Student: The target is a DUF5675 domain-containing protein from Hyphomicrobiales, possibly just one domain of it: MKLILERIASDEESTLGKLYLEDVFGGGRAFLCYVCEDEFRKQKVPGETRIPATGPGKPYRLGLKPIGSSRFDAPYQAKFGRAFHKGMIQLLDVPGFTEILIHIGNTQGDTAGCLLLGTGWARDGGGHYMVTNSTAAYRRVYPMIGEAIPCEIVTLSIIDLDGRGRKGQAA

The starting binder is an antibody Fv: VH: EVQLVQSGAEVKKPGASVKVSCKASGYTFTDYNMHWVRQAPGQGLEWIGGIYPYYGKIIYRRKFQGRVTMTADTSTSTVYMELSSLRSEDTAVYYCARLLNGSFDYWGQGTLVTVSS VL: DVQVTQSPSSLSASVGDRVTITCRSSQSIYSIYFENDASWYLHKPGKAPQLLIYEDDQRASGVPDRFSGSGSGTDFTLTISSLQPEDFATYYCMQDENLRFTFGQGTKVEIK

Predicted structure:
Amino acid sequence: MKLILERIASDEESTLGKLYLEDVFGGGRAFLCYVCEDEFRKQKVPGETRIPATGPGKPYRLGLKPIGSSRFDAPYQAKFGRAFHKGMIQLLDVPGFTEILIHIGNTQGDTAGCLLLGTGWARDGGGHYMVTNSTAAYRRVYPMIGEAIPCEIVTLSIIDLDGRGRKGQAA
Amino acid sequence: EVQLVQSGAEVKKPGASVKVSCKASGYTFTDYNMHWVRQAPGQGLEWIGGIYPYYGKIIYRRKFQGRVTMTADTSTSTVYMELSSLRSEDTAVYYCARLLNGSFDYWGQGTLVTVSS
Amino acid sequence: DVQVTQSPSSLSASVGDRVTITCRSSQSIYSIYFENDASWYLHKPGKAPQLLIYEDDQRASGVPDRFSGSGSGTDFTLTISSLQPEDFATYYCMQDENLRFTFGQGTKVEIK
């Protein structure tokens, strides 16, 4: 399974992107949802506050964190049931970052580099990008990725289309 | 085919305790949280708390902290709510309800608890 | 603790009327794990409450399409597009905040 995150807009504290699934039949790609990344307020590291973009040949691999290893497990299993939530989806081997998760977000909580899913997007009270209907997006997207991870290699390419690409890349 | 069956009505005196049971069937008991909601006569619905049998985790509404105890028996698929130091204002119908998607999708039939001198 | 206020407290309507009930939270509290959302319940005397709407706008299984939910943040709305005889009941909203729940005071819908 090959996923593509295109970063399409950003400001000093937030990045908005579009998540796609690459079509295995070569017919293009399917739009899945919007993604927001929100890092600037916690780290104050200009140009290095978001995870590095990838090249087409070096995507991140995705994995499931074991149940019980994340503070999200009990709340997410309460929300969605145990049959649905099998662990948090994590980006593996991100240079300079640990615990980069795909999760729900409606406000600026603990989101240092994490990917927040939404069916739409908006601006918050400070004028920064946010996603909307994050639970609905997560409910649709999580099973697709989570069910694939035990069975095949799942990868995520991140492409900078917002004019900031040089600053988001790790050495 | 999900069913939540509660114990029968109870009459108690002030200062006593009551223990209401809720037996679940038609689903995997440990896959969901169970919560308790009450309605006093002429009043609205009031959330009391809940238990997550898989983790053994419990959440009580602050108003009931220290007076309520919730337990689960996974071998019988049954949750219990015990309310102590009963007062006349605890007279209510008590419901168990299953949590899914931030909401209560299945409810027990209700148990009337009457507290009178 | 979040306070949840429904409006109106009661209303009188005829079969076929469009009915709108609003639910407002006293504060928008930061969610750590997932979104704060609302659900709506129908309650008739002598029966258990029945879930109508969850996660703001999702109809529960078996609920007729005349029931719809909308809103976000602190303001939520239940709409009944064409009131039926079986819809005369008390309606409650409930707000989920990090697995802590608060019901509105209820809205009684009565036949005119």

Where does it sit?

Tutor: Against a helical stretch of the target that includes P75 to F80, the loop after it carrying R82, and neighbouring patches around N106 and T135. Numbering is sequential along each chain, and binder residues are marked heavy or light. Every structure and every verdict on binding here comes from computation, not measurement.

Student: The first trial is heavy Y54G, in CDR-H2, where the tyrosine rests against target R82. What happens?

Tutor: The swap is predicted to impair binding severely, and no reliable pose emerges. Glycine probably leaves the arginine without a surface to lie on, and may loosen the loop too. The start remains the running best.

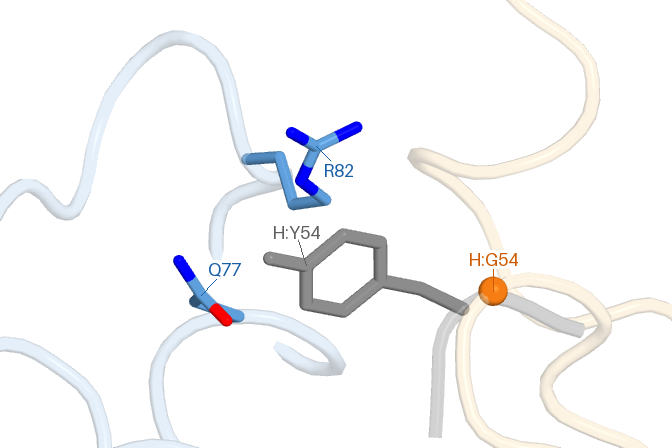
Heavy Y54G overlaid on the earlier pose, with the old side chain gray, the new residue orange and target Q77 and R82 blue. Each close-up shows one of several predicted models, with close polar atoms joined by dashes; the description keeps to bonds found in a majority of the models.

Student: Light Y33, in CDR-L1, touches target R71, F72 and P75, and its backbone hydrogen-bonds to Y76. What about light Y33R?

Tutor: A large predicted loss, with no trustworthy placement of the binder. That patch likely prefers an aromatic ring, and a positive charge would be unwelcome beside target R71.

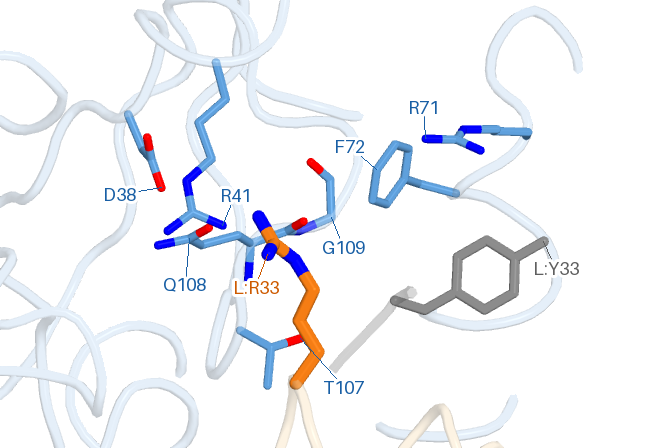
Light Y33R overlaid on the earlier pose, near target R71, F72 and Q108.

Student: Light D37, in the same loop, forms a salt bridge with target K79. How does light D37E fare?

Tutor: It is predicted to improve binding and joins the running best. Glutamate keeps the bridge and adds a hydrogen bond to target T135, presumably through the reach of its extra methylene. Elsewhere, heavy N33 lets go of target A78, and light Y30 loses its hydrogen bond to the backbone of target Q108.

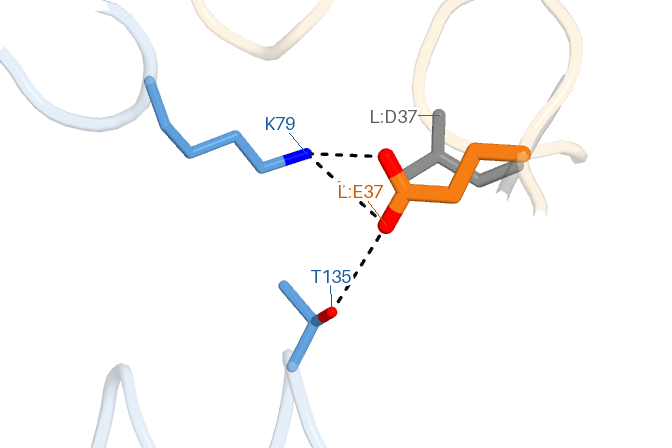
Light D37E with target K79 and T135.

Student: In that design, heavy Y52 in CDR-H2 lies against target A74, Q77 and A78. What does heavy Y52R do?

Tutor: It is predicted to be very damaging, leaving no dependable pose to inspect. A long, positive side chain may be repelled by nearby target R82.

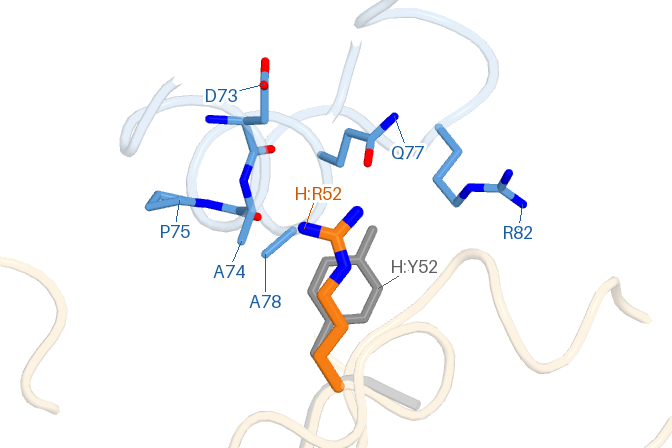
Heavy Y52R overlaid on the earlier pose, near target A74, Q77, A78 and R82.

Student: Heavy D31, in CDR-H1, leans on target R82 and pairs with its charge. And heavy D31L?

Tutor: The modelled interface deteriorates sharply, and the binder cannot be placed with confidence. Leucine is similar in size but uncharged and greasy, which suggests that polarity matters beside this arginine.

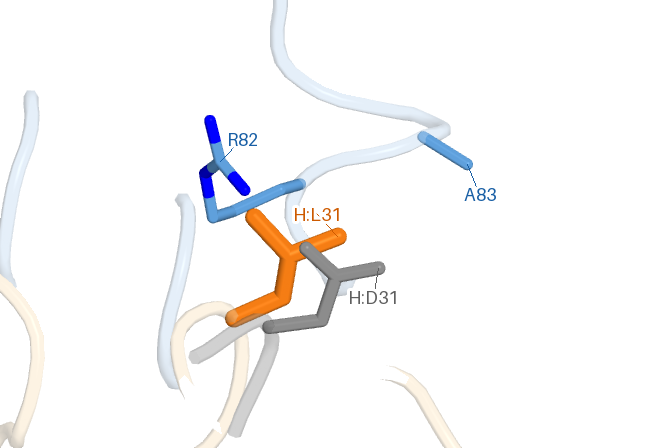
Heavy D31L overlaid on the earlier pose, beside target R82 and A83.

Student: Suppose that same partner of R82 takes heavy D31E, together with heavy N101D in CDR-H3. The asparagine hydrogen-bonds to target R139 and, backbone to backbone, to K79.

Tutor: Together they are predicted to destabilize the complex greatly. No convincing pose remains to explain why, and neither swap can be blamed alone. Offering acids to arginines is apparently not enough.

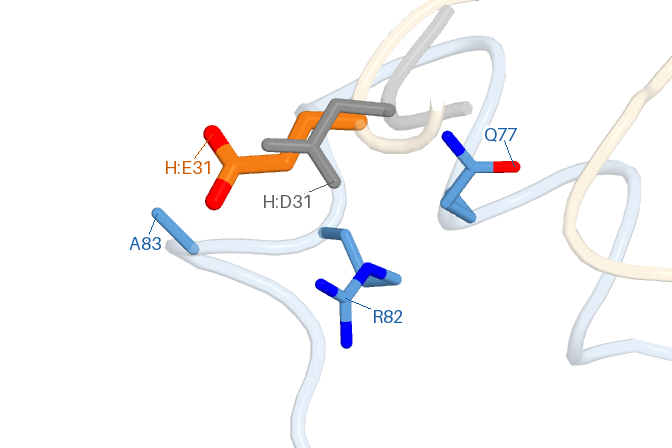
Heavy D31E with target Q77, R82 and A83.

Student: Back at the tyrosine lying on target A74, Q77 and A78, what comes of heavy Y52D?

Tutor: A predicted gain, and it is carried forward. The aspartate only grazes target Q77. Heavy N33 regains target A78, while heavy Y55 picks up target I67 but loses its A74 contact and Q77 hydrogen bond. These shifts offer no clear explanation, though the contrast with arginine suggests that negative charge suits the surroundings of target R82.

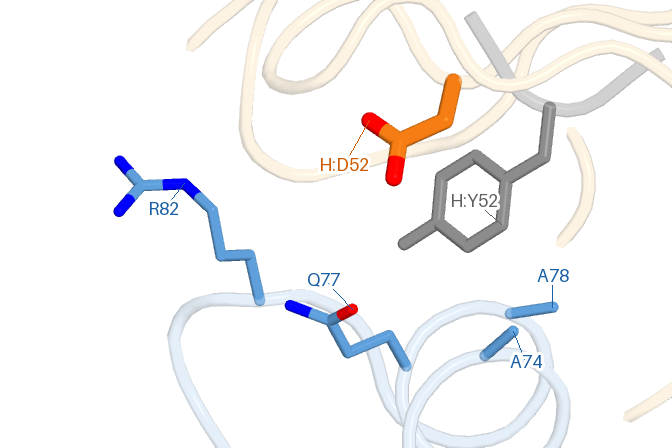
Heavy Y52D with target A74, Q77, A78 and R82.

Student: So heavy N33, in CDR-H1, now sits on target A78. How about heavy N33D?

Tutor: That is predicted to impair binding. The aspartate hardly reaches A78, and heavy L99 loses touch with it too. Among other shifts, the salt bridge to target R82 passes from heavy D31 to heavy D52. A charge may simply fit poorly beside the alanine's methyl group.

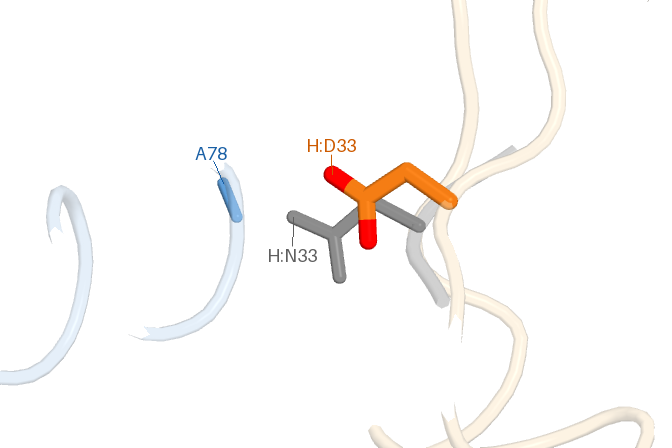
Heavy N33D with target A78.

Student: Heavy Y54 touches target R82, and its neighbour heavy Y55 touches target I67 and Q77. What if heavy Y54F and heavy Y55F come together?

Tutor: The pair is predicted to be tolerated, with no real gain, so the running best keeps its tyrosines. Both rings retain their partners, with heavy F54 adding target I67 and Q77, and heavy F55 adding target D73 and A74. Taken with the glycine result, this suggests that heavy position 54 depends on its ring more than its hydroxyl.

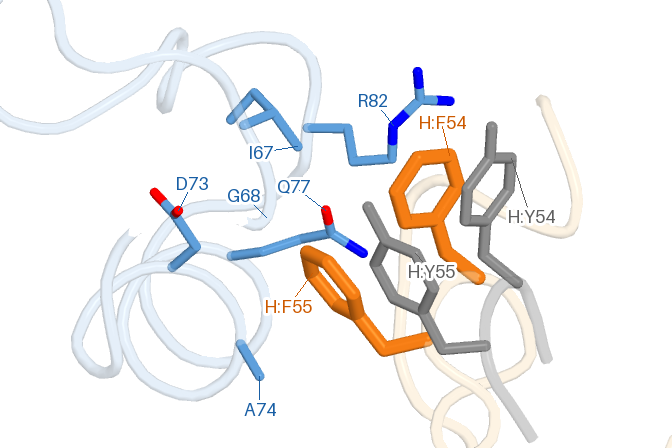
Heavy Y54F and Y55F, with the old binder overlaid on the new pose, near target I67, A74, Q77 and R82.

Student: Heavy L100, in CDR-H3, nestles against target F80. What follows from heavy L100Y?

Tutor: The modelled interface deteriorates. Tyrosine still meets F80, so the contacts do not explain the loss. Perhaps the smaller, wholly nonpolar leucine fits more comfortably.

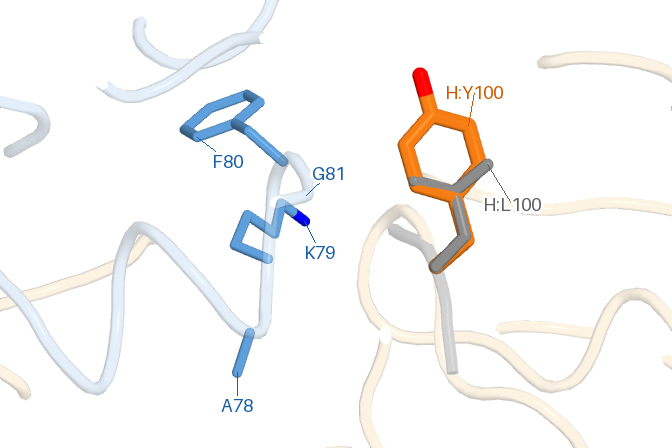
Heavy L100Y with target A78, K79, F80 and G81.

Student: Light F34, in CDR-L1, sits among target P75, Y76, K79 and I104. And light F34Y?

Tutor: Predicted binding is essentially unchanged, and phenylalanine stays. Tyrosine touches the same residues, so its hydroxyl seems to be accommodated without contributing.

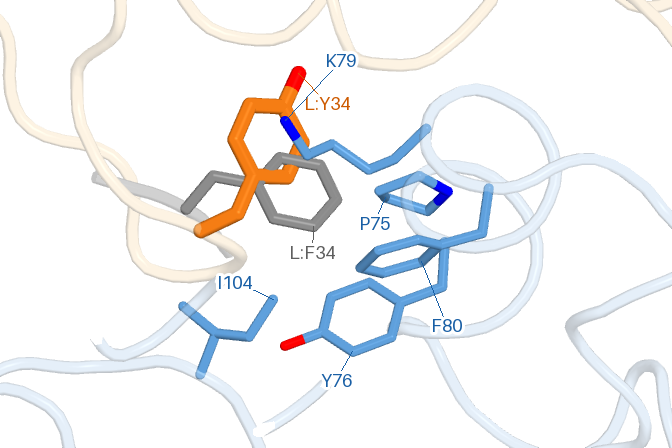
Light F34Y with target P75, Y76, K79 and I104.

Student: Next door, light E35 hydrogen-bonds to target N106 and T135 and rests against S134. What does light E35L do?

Tutor: It is predicted to be neutral and is not adopted. Leucine gives up the hydrogen bonds and settles against target G105 and N106. That packing may compensate, or the bonds may be worth little more than those glutamate makes with water.

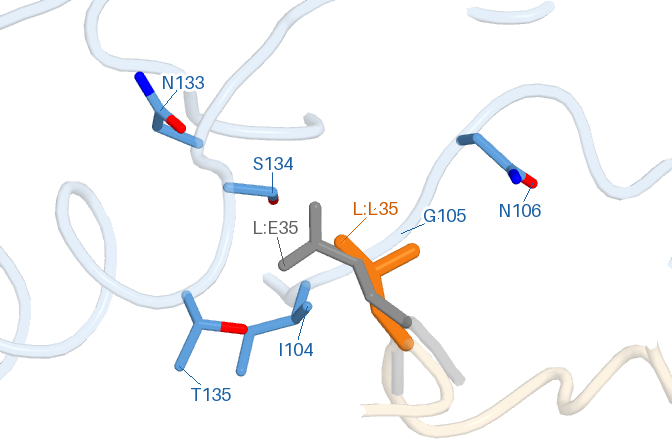
Light E35L with target G105, N106, S134 and T135.

Student: And light F34S, at the ring among target P75, Y76, K79 and I104?

Tutor: A large predicted loss. Serine merely brushes K79. Although some contacts form elsewhere, light Y33 loses its backbone bond to target Y76, and light E55 its salt bridge to target K79. The ring probably both fills this hollow and steadies its surroundings.

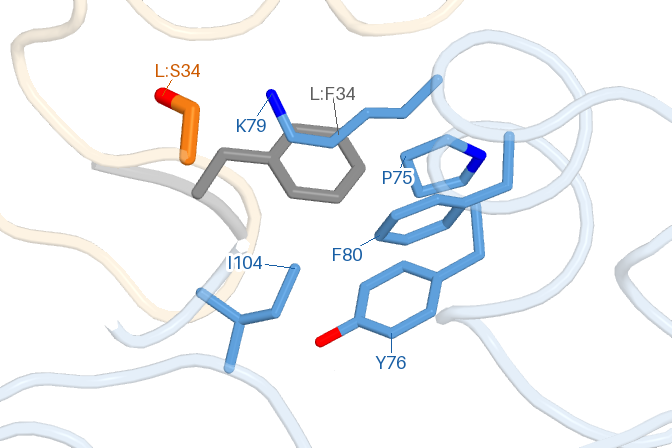
Light F34S with target P75, Y76, K79 and I104.

Student: Another trial combines heavy I58T with light Y33F. The isoleucine, in CDR-H2, has no lasting contact with the target. The tyrosine touches target R71, F72 and P75, with that backbone bond to Y76.

Tutor: The combination is predicted to be advantageous, and both swaps enter the running best. Light F33 keeps those contacts and also presses against Y76, while heavy T58 likewise finds no steady partner. Light I32 gains target F72, heavy Y55 leaves target I67, and heavy D52 takes over the R82 salt bridge from heavy D31. Snugger aromatic packing is a plausible cause, but neither swap is tested alone.

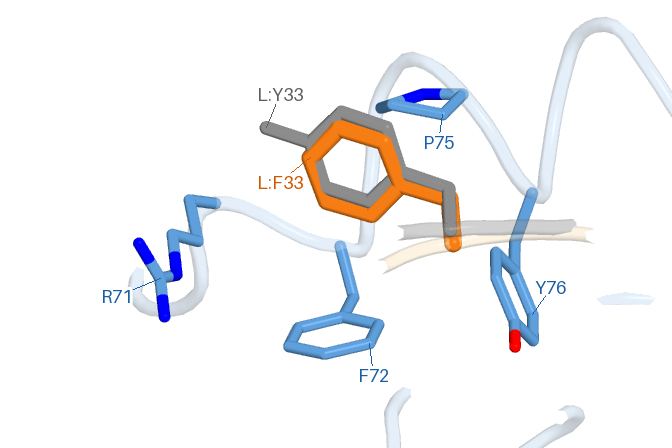
Light Y33F with target R71, F72, P75 and Y76.

Student: Heavy N101 still hydrogen-bonds to target R139 and the backbone of K79. What about heavy N101W?

Tutor: It is predicted to destabilize the complex. Tryptophan keeps the backbone bond and spreads over target F80, F84 and R139, but the hydrogen bond to R139 goes. Nearby, target K79 trades its salt bridge with light E55 for one with light D96, and light F34 shifts from target I104 to F80. The bulk probably disturbs a well-matched polar arrangement.

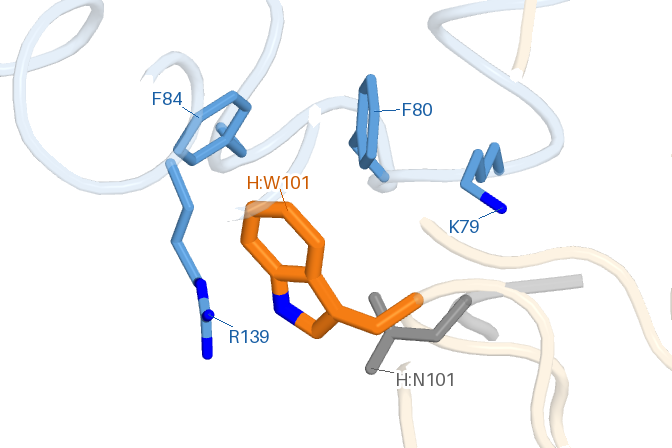
Heavy N101W with target K79, F80, F84 and R139.

Student: Which design ranks highest overall?

Tutor: The one carrying heavy Y52D, heavy I58T, light Y33F and light D37E. It has a confidently modelled interface and is predicted to bind far better than the start: VH: EVQLVQSGAEVKKPGASVKVSCKASGYTFTDYNMHWVRQAPGQGLEWIGGIDPYYGKTIYRRKFQGRVTMTADTSTSTVYMELSSLRSEDTAVYYCARLLNGSFDYWGQGTLVTVSS VL: DVQVTQSPSSLSASVGDRVTITCRSSQSIYSIFFENEASWYLHKPGKAPQLLIYEDDQRASGVPDRFSGSGSGTDFTLTISSLQPEDFATYYCMQDENLRFTFGQGTKVEIK

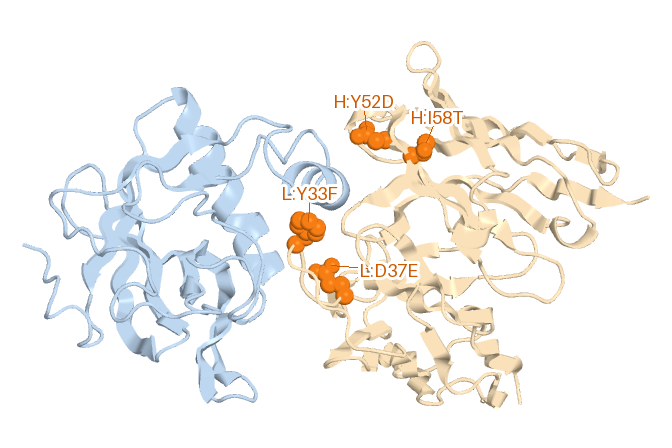
The whole final complex, with the target pale blue, the binder pale orange and the side chains that differ from the start as orange spheres.

Student: What does this target want from a binder, then?

Tutor: The predictions favor aromatic rings on its helical face and well-placed acids around its positive charges. In the light chain, that means rings at 33 and 34 over target F72, P75 and Y76, and glutamate at 37 reaching target K79 and T135, alongside light E55 bridging to K79 and R139. Light position 35 is more forgiving, accepting glutamate or leucine.

In the heavy chain, they favor aspartates at 31 and 52 and a ring at 54, all around target R82, with leucine at 100 against target F80 and asparagines at 33 and 101. They argue against stripping the rings from heavy 54 or light 34, placing arginine at heavy 52 or light 33, putting an acid at heavy 33, and adding bulky aromatics at heavy 100 or 101, even where the larger side chain touches more of the target.